# Substitutions in a minibinder against HPr

The target was the phosphocarrier protein HPr from Clostridia.

Target sequence: MVSKVVKVVNAEGLHMRPAGIVAKAAKDHPECEIMMKANGKDIKAKAVMQIMAAGIKKDTEVEIIVTGENEQAVLDEFVKMFEDGFGE

Starting minibinder, 89 residues: SPADLASGPAALEHRNIVLMIIDEAQRNLDRLQRARRLSRADRDQIRFMIRVLEGFLRPAQESGNPNITPAMINQLKRIIRELKELLAQ

Folding the sequences together gives this model.
Amino acid sequence: MVSKVVKVVNAEGLHMRPAGIVAKAAKDHPECEIMMKANGKDIKAKAVMQIMAAGIKKDTEVEIIVTGENEQAVLDEFVKMFEDGFGE
Amino acid sequence: SPADLASGPAALEHRNIVLMIIDEAQRNLDRLQRARRLSRADRDQIRFMIRVLEGFLRPAQESGNPNITPAMINQLKRIIRELKELLAQ
Repeated sequence: MVSKVVKVVNAEGLHMRPAGIVAKAAKDHPECEIMMKANGKDIKAKAVMQIMAAGIKKDTEVEIIVTGENEQAVLDEFVKMFEDGFGE
Repeated sequence: SPADLASGPAALEHRNIVLMIIDEAQRNLDRLQRARRLSRADRDQIRFMIRVLEGFLRPAQESGNPNITPAMINQLKRIIRELKELLAQ
């Protein structure tokens, strides 16, 4: 299990497109459990509507938690996606 | 050509997001339909799901993306209808 806290840089937060990108990337790693903690909620990174329900806005701190095979490399991938603002 | 644009990364990304929303919404609908009782939290979830799905429906219909098929649109409409029926109980 590895984790890191990231800050959301997207002006509109984790709206439909970033939420979908997170969920797709999480689904591409079936060997890992990928969880997010934000706004006092535990969120399954594979569940796009659960991400949207968390109300994650710009500057929200999100803890990304990865457990499984290659967990550090998978965590690094997600951290980079958040830092890049999902290309927005 | 329109076919080339339909195969581009953005069009496939949009289609994949819509598919994930349909799949997740269908799974949640199935679970809620099997419940003996709907809690206050369940009813709040249903209202949230309807709001989200209605917000996706029109942009998906108007996208011009051929990878978002009539079947996908009809599934979204069906899920919304069935969620509204649950609230009416």

All structures and binding outcomes described here were computed predictions, not measurements.

## Trial 1: E13→H + I17→M

With E13→H + I17→M, predicted binding deteriorated sharply versus the starting design, which remained the template (the best design so far). Both positions lay on binder helix 2, where E13 had formed a salt bridge with target R17, and I17 had rested against target M16 and G20. The variant could not be placed reliably on the target. Losing the charge pair was a plausible cause, but the two substitutions were not separated.

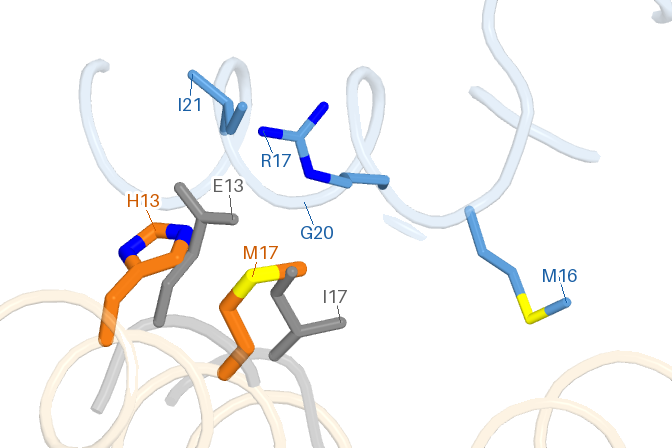
E13→H + I17→M, with old side chains in gray, new ones in orange, and target M16, R17, G20 and I21 in blue. The close-ups each come from a single predicted structure, whose polar contacts are dashed; the description keeps to bonds found in a majority of the models.

## Trial 2: D23→R + L32→F

Modelling D23→R + L32→F suggested much poorer binding. Neither helix 2 residue had touched the target consistently, yet the variant had no dependable binding mode. Direct contacts did not explain the result.

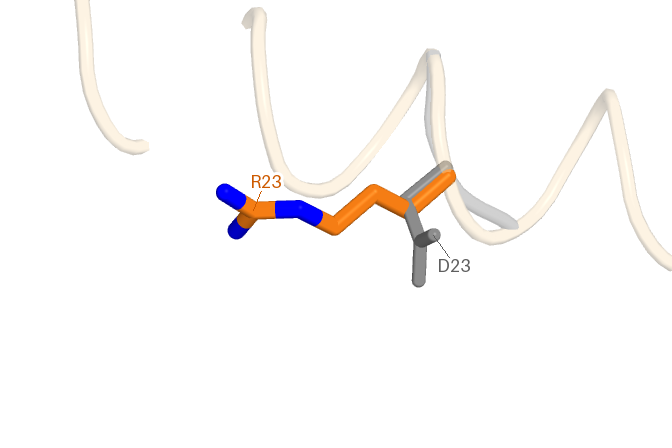
D23→R laid onto the template's pose, with no target residue near enough to draw.

## Trial 3: E24→G + L53→M

On making E24→G + L53→M, computed binding went down steeply. Binder E24, on helix 2, had lain against target A47 and M49 and hydrogen-bonded to the backbone of target V48 and M49. Binder L53, on helix 3, had also touched target M49. No convincing complex emerged. Glycine has no side chain to make those bonds and tends to destabilize helices, although L53→M may have contributed too.

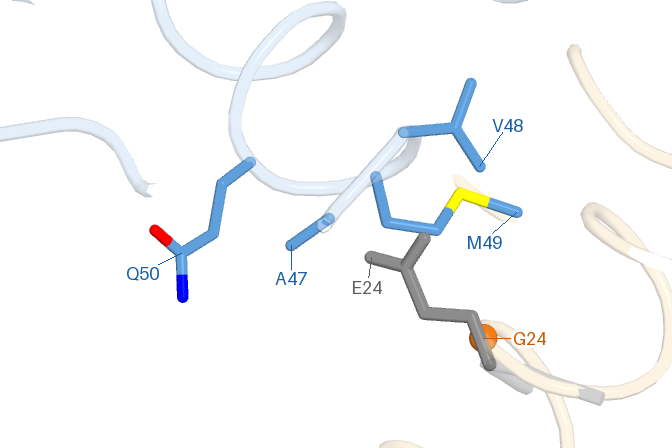
E24→G beside target A47, V48, M49 and Q50.

## Trial 4: E24→W + A25→L

For the E24→W + A25→L variant, binding was predicted to deteriorate severely, and its placement was uncertain. Tryptophan could not accept the hydrogen bonds that binder E24 had received from the target backbone. Binder A25 had only grazed target M49, and enlarging both neighbours may also have crowded the site.

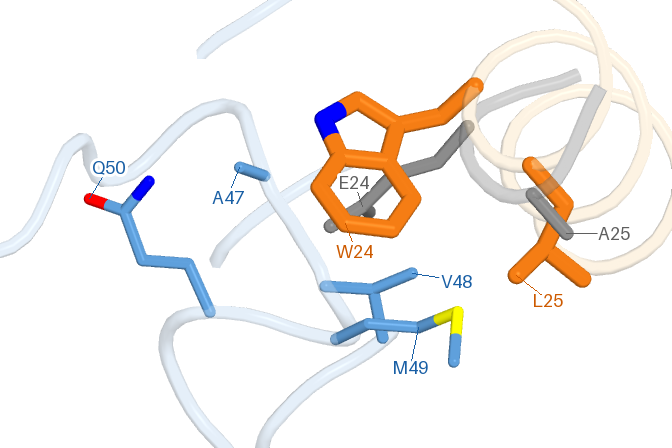
E24→W + A25→L laid onto the template's pose, near target A47, V48, M49 and Q50.

## Trial 5: V52→I + P59→L

With V52→I + P59→L, predicted binding improved over the template. On binder helix 3, V52 had touched target M49, and the larger I52 reached target M52 as well. Binder P59 had made no lasting contact, whereas L59 met target M16, which binder I17 ceased to touch. Both new side chains plausibly suited these hydrophobic methionines, and removing proline may have steadied the helix. Neither could be credited alone, and both were carried into the new template.

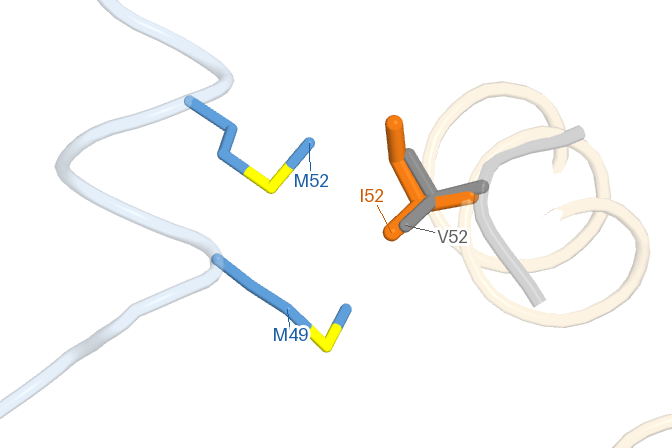
V52→I beside target M49 and M52.

## Trial 6: E13→M

Modelling E13→M suggested far poorer binding. In the template, binder E13 touched target R17 and I21 and formed a salt bridge with the arginine. M13 kept only the contact with target I21, and binder I52 lost target M52. Methionine offered similar length without the charge, which pointed to the salt bridge as the main contribution of this position.

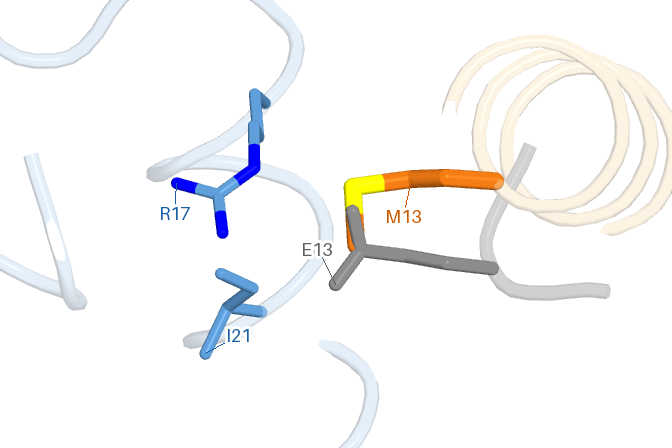
E13→M beside target R17 and I21.

## Trial 7: I17→F

After I17→F, computed binding went down. Binder I17 had touched only target G20, while F17 reached target M16, G20, V48 and M52. Elsewhere, however, binder M20 lost target K27 and binder I52 lost target M52. The ring may have wedged itself in at its neighbours' expense, so that wider contact at one position gave a poorer fit overall.

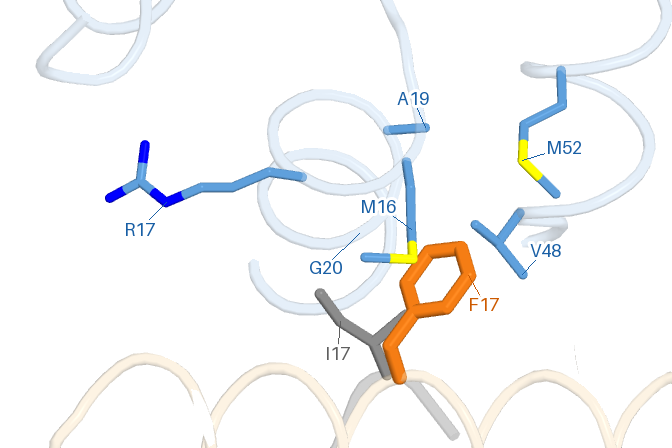
I17→F among target M16, R17, A19, G20, V48 and M52.

## Trial 8: I21→L + E24→D

For the I21→L + E24→D variant, binding was expected to deteriorate greatly. Binder I21 had nestled against target V48 and M49, while E24 in this template hydrogen-bonded to the backbone of target V48, M49 and Q50. Although both substitutions were conservative, no reliable complex was obtained. Aspartate kept the charge but may have been too short to reach the backbone, and leucine's different branching could also have disturbed the fit.

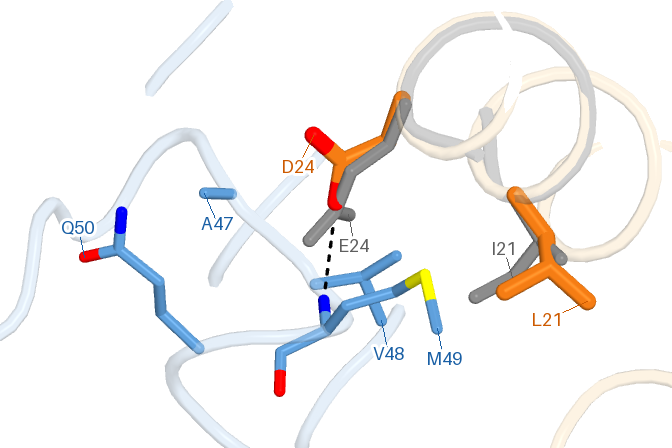
I21→L + E24→D beside target A47, V48, M49 and Q50.

## Trial 9: D23→R

With D23→R alone, predicted binding deteriorated sharply versus the template, leaving the binder's position unresolved. The charge reversal was thus harmful without L32→F. Binder D23 had no stable target contact, so the reason was unclear. One possibility was electrostatic: binder R27, a helical turn away, already lay near target K27, and another arginine may have added repulsion.

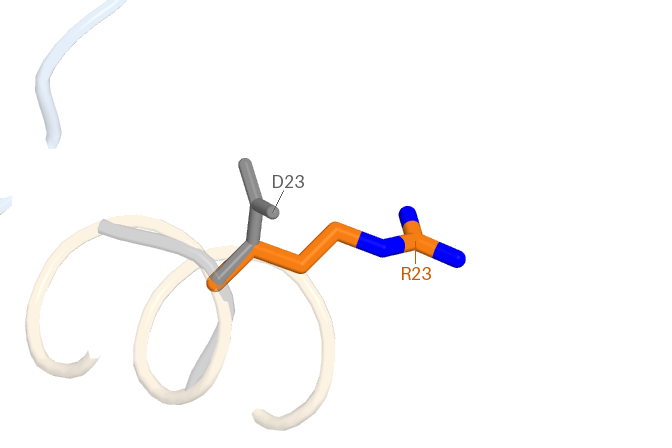
D23→R superimposed on the template's pose, with no target residue close enough to show.

## Trial 10: I17→E

Modelling I17→E suggested much poorer binding. Binder I17 had covered target G20, and the glutamate variant found no trustworthy placement. Glycine leaves a shallow patch on a helix that a nonpolar side chain can cover, and burying a carboxylate there probably carried a heavy cost, even with target R17 nearby.

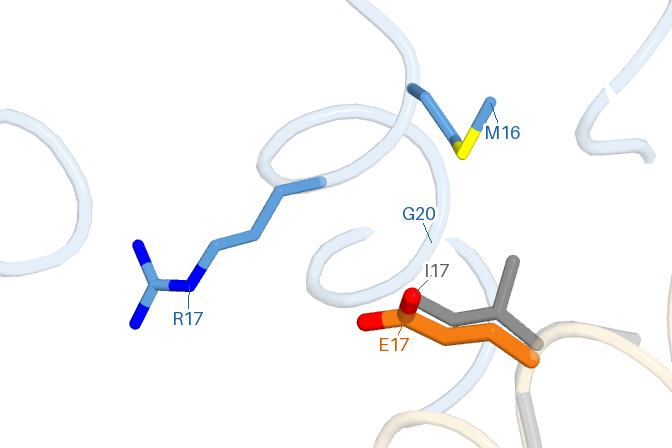
I17→E laid onto the template's pose, near target M16, R17 and G20.

## Trial 11: E24→S

After E24→S, computed binding went down steeply, with no well-defined complex. This trial isolated binder E24, which had touched target A47 and M49 and bonded to the backbone of target V48, M49 and Q50. Serine can form hydrogen bonds, but it probably lacked the reach and charge to engage the backbone NH groups at the start of that target helix.

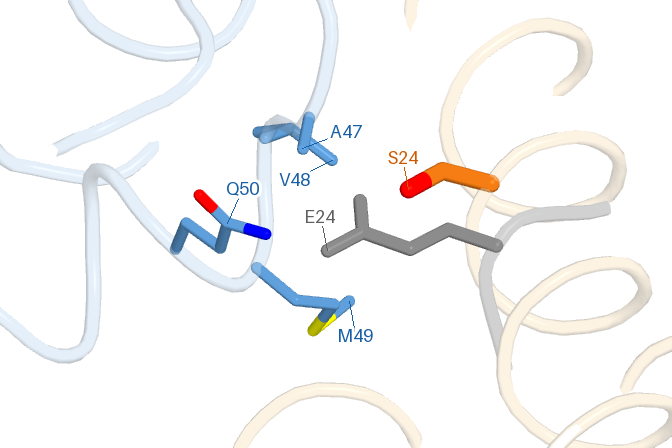
E24→S beside target A47, V48, M49 and Q50.

## Trial 12: F48→A

For the F48→A variant, binding was predicted to improve greatly. Binder F48, on helix 3, had pressed against target M52 and A53, whereas A48 only brushed A53. New contacts appeared elsewhere: binder I17 with target M16, binder A25 with target M49, and binder I52 with target A53. The ring had perhaps propped the surfaces apart, and its removal let both helices settle. This variant became the template.

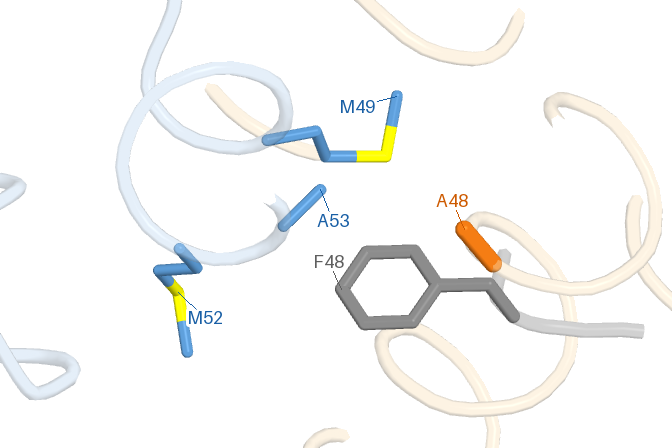
F48→A beside target M49, M52 and A53.

## Trial 13: E13→D + I52→V

With E13→D + I52→V, predicted binding fell far below that of the template. Binder D13 lost the salt bridge to target R17 and held no consistent contact, while V52 still touched target M49, M52 and A53.

The wider interface shifted. Binder I17, I21 and E24 gained packing against target R17, M16 and V48, respectively. Meanwhile, binder E24 lost its bond to the target Q50 backbone, binder A25 lost target M49, and binder F56 lost target M52. Aspartate's shorter reach seemed the likelier cause, in line with E13→M, but a share for valine could not be excluded.

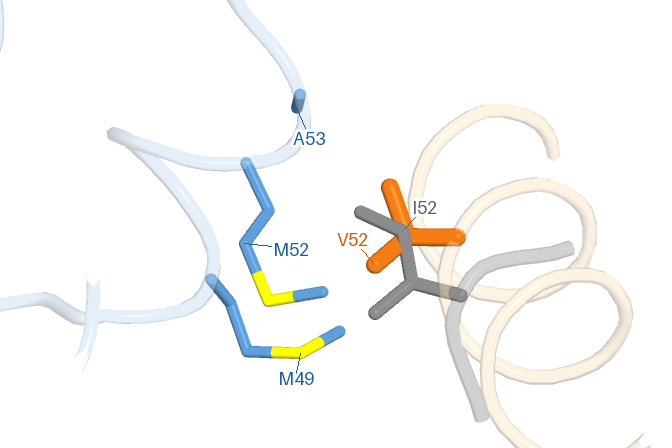
I52→V beside target M49, M52 and A53.

## Trial 14: M49→W

Modelling M49→W suggested essentially unchanged binding. Binder M49, on helix 3, had leaned on the target's own M49, and W49 did the same. The position apparently had room for a large ring, but the extra surface found no new partner. The template kept its methionine.

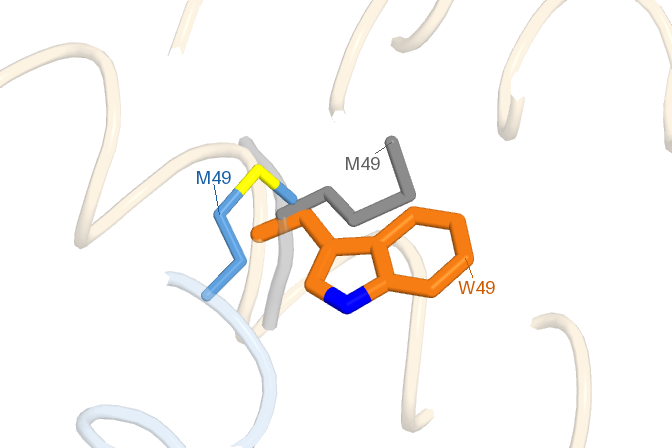
Binder M49→W beside target M49.

## Trial 15: E13→W

After E13→W, computed binding went down sharply. Binder W13 spread over target R17, G20 and I21 but could not reproduce the glutamate's salt bridge to R17. Binder M20 also lost target G20, and binder A25 lost target M49. As with methionine, hydrophobic contact appeared to be a poor replacement for the charge pair.

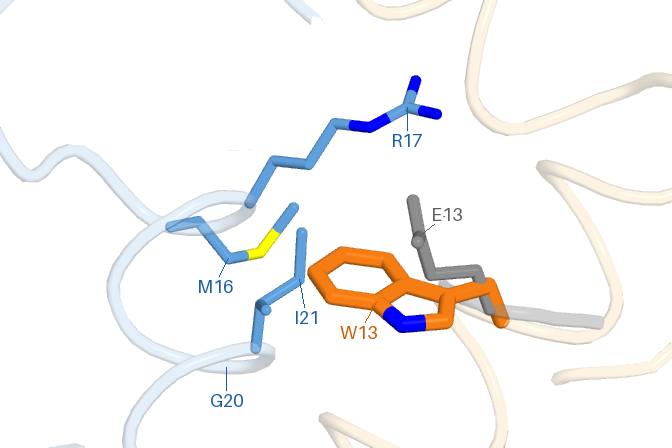
E13→W among target M16, R17, G20 and I21.

## Trial 16: F56→T

For the F56→T variant, binding was expected to improve. Binder F56, on helix 3, had lain against target M16 and M52, while T56 only skimmed M16. On binder helix 2, I17 gained target R17, I21 gained target M16 and E24 gained packing against target V48, although H14 lost target M16. Much as at binder position 48, removing a ring may have allowed helix 2 to seat better. The substitution was carried into the template.

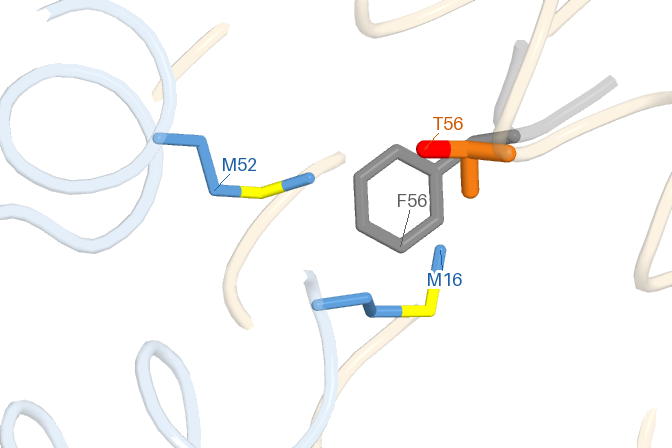
F56→T beside target M16 and M52.

## Trial 17: E24→V

With E24→V, predicted binding deteriorated severely versus the template, and no credible docking remained. Binder E24 had fitted against target A47, V48 and M49 while bonding to the backbone of V48, M49 and Q50. Valine, short and nonpolar, could not supply those bonds, a likely weakness of every replacement tried here.

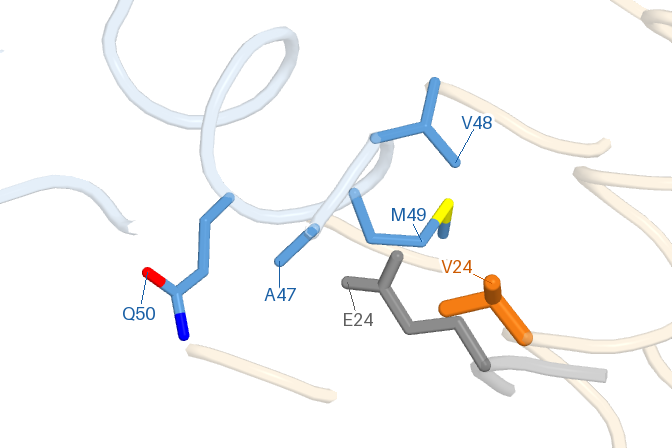
E24→V beside target A47, V48, M49 and Q50.

## Final design: F48→A + V52→I + F56→T + P59→L

The best design was the variant from trial 16, which was predicted to bind far better than the start and had a confidently modelled interface.

Final sequence: SPADLASGPAALEHRNIVLMIIDEAQRNLDRLQRARRLSRADRDQIRAMIRILEGTLRLAQESGNPNITPAMINQLKRIIRELKELLAQ

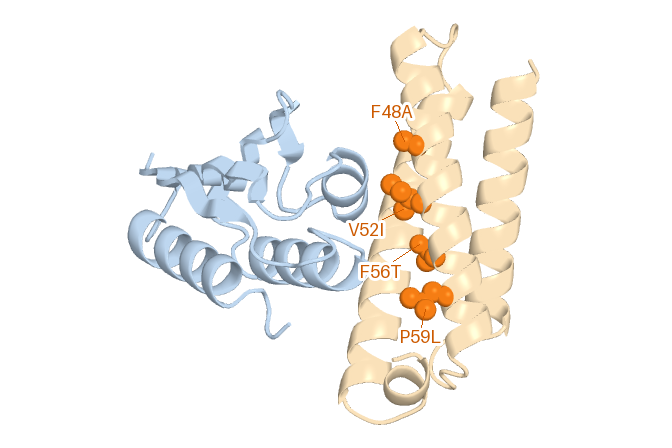
The whole final complex, with the target in pale blue, the binder in pale orange, and side chains that differ from the start as orange spheres.

## What the predictions favored against HPr

The predictions favored two glutamates on binder helix 2: E13, paired with target R17, and E24, bonded to the backbone of target V48, M49 and Q50. Every variant that replaced either fared far worse. Length seemed to matter alongside charge, though aspartate was tried only with a second substitution. Between these anchors, binder I17, M20 and I21 formed a hydrophobic face over target M16, G20, V48 and M49, with isoleucine preferred to phenylalanine or glutamate at position 17.

On binder helix 3, the favored design set aliphatic I52, L53 and L59 against the target's M16, M49 and M52 patch and had small residues at positions 48 and 56. Binder position 49 accepted methionine or tryptophan.

The predictions argued against shortening or neutralizing either glutamate, placing arginine at binder position 23, and using phenylalanine at binder positions 17, 48 or 56, where the ring's own contacts appeared to come at the expense of the overall fit.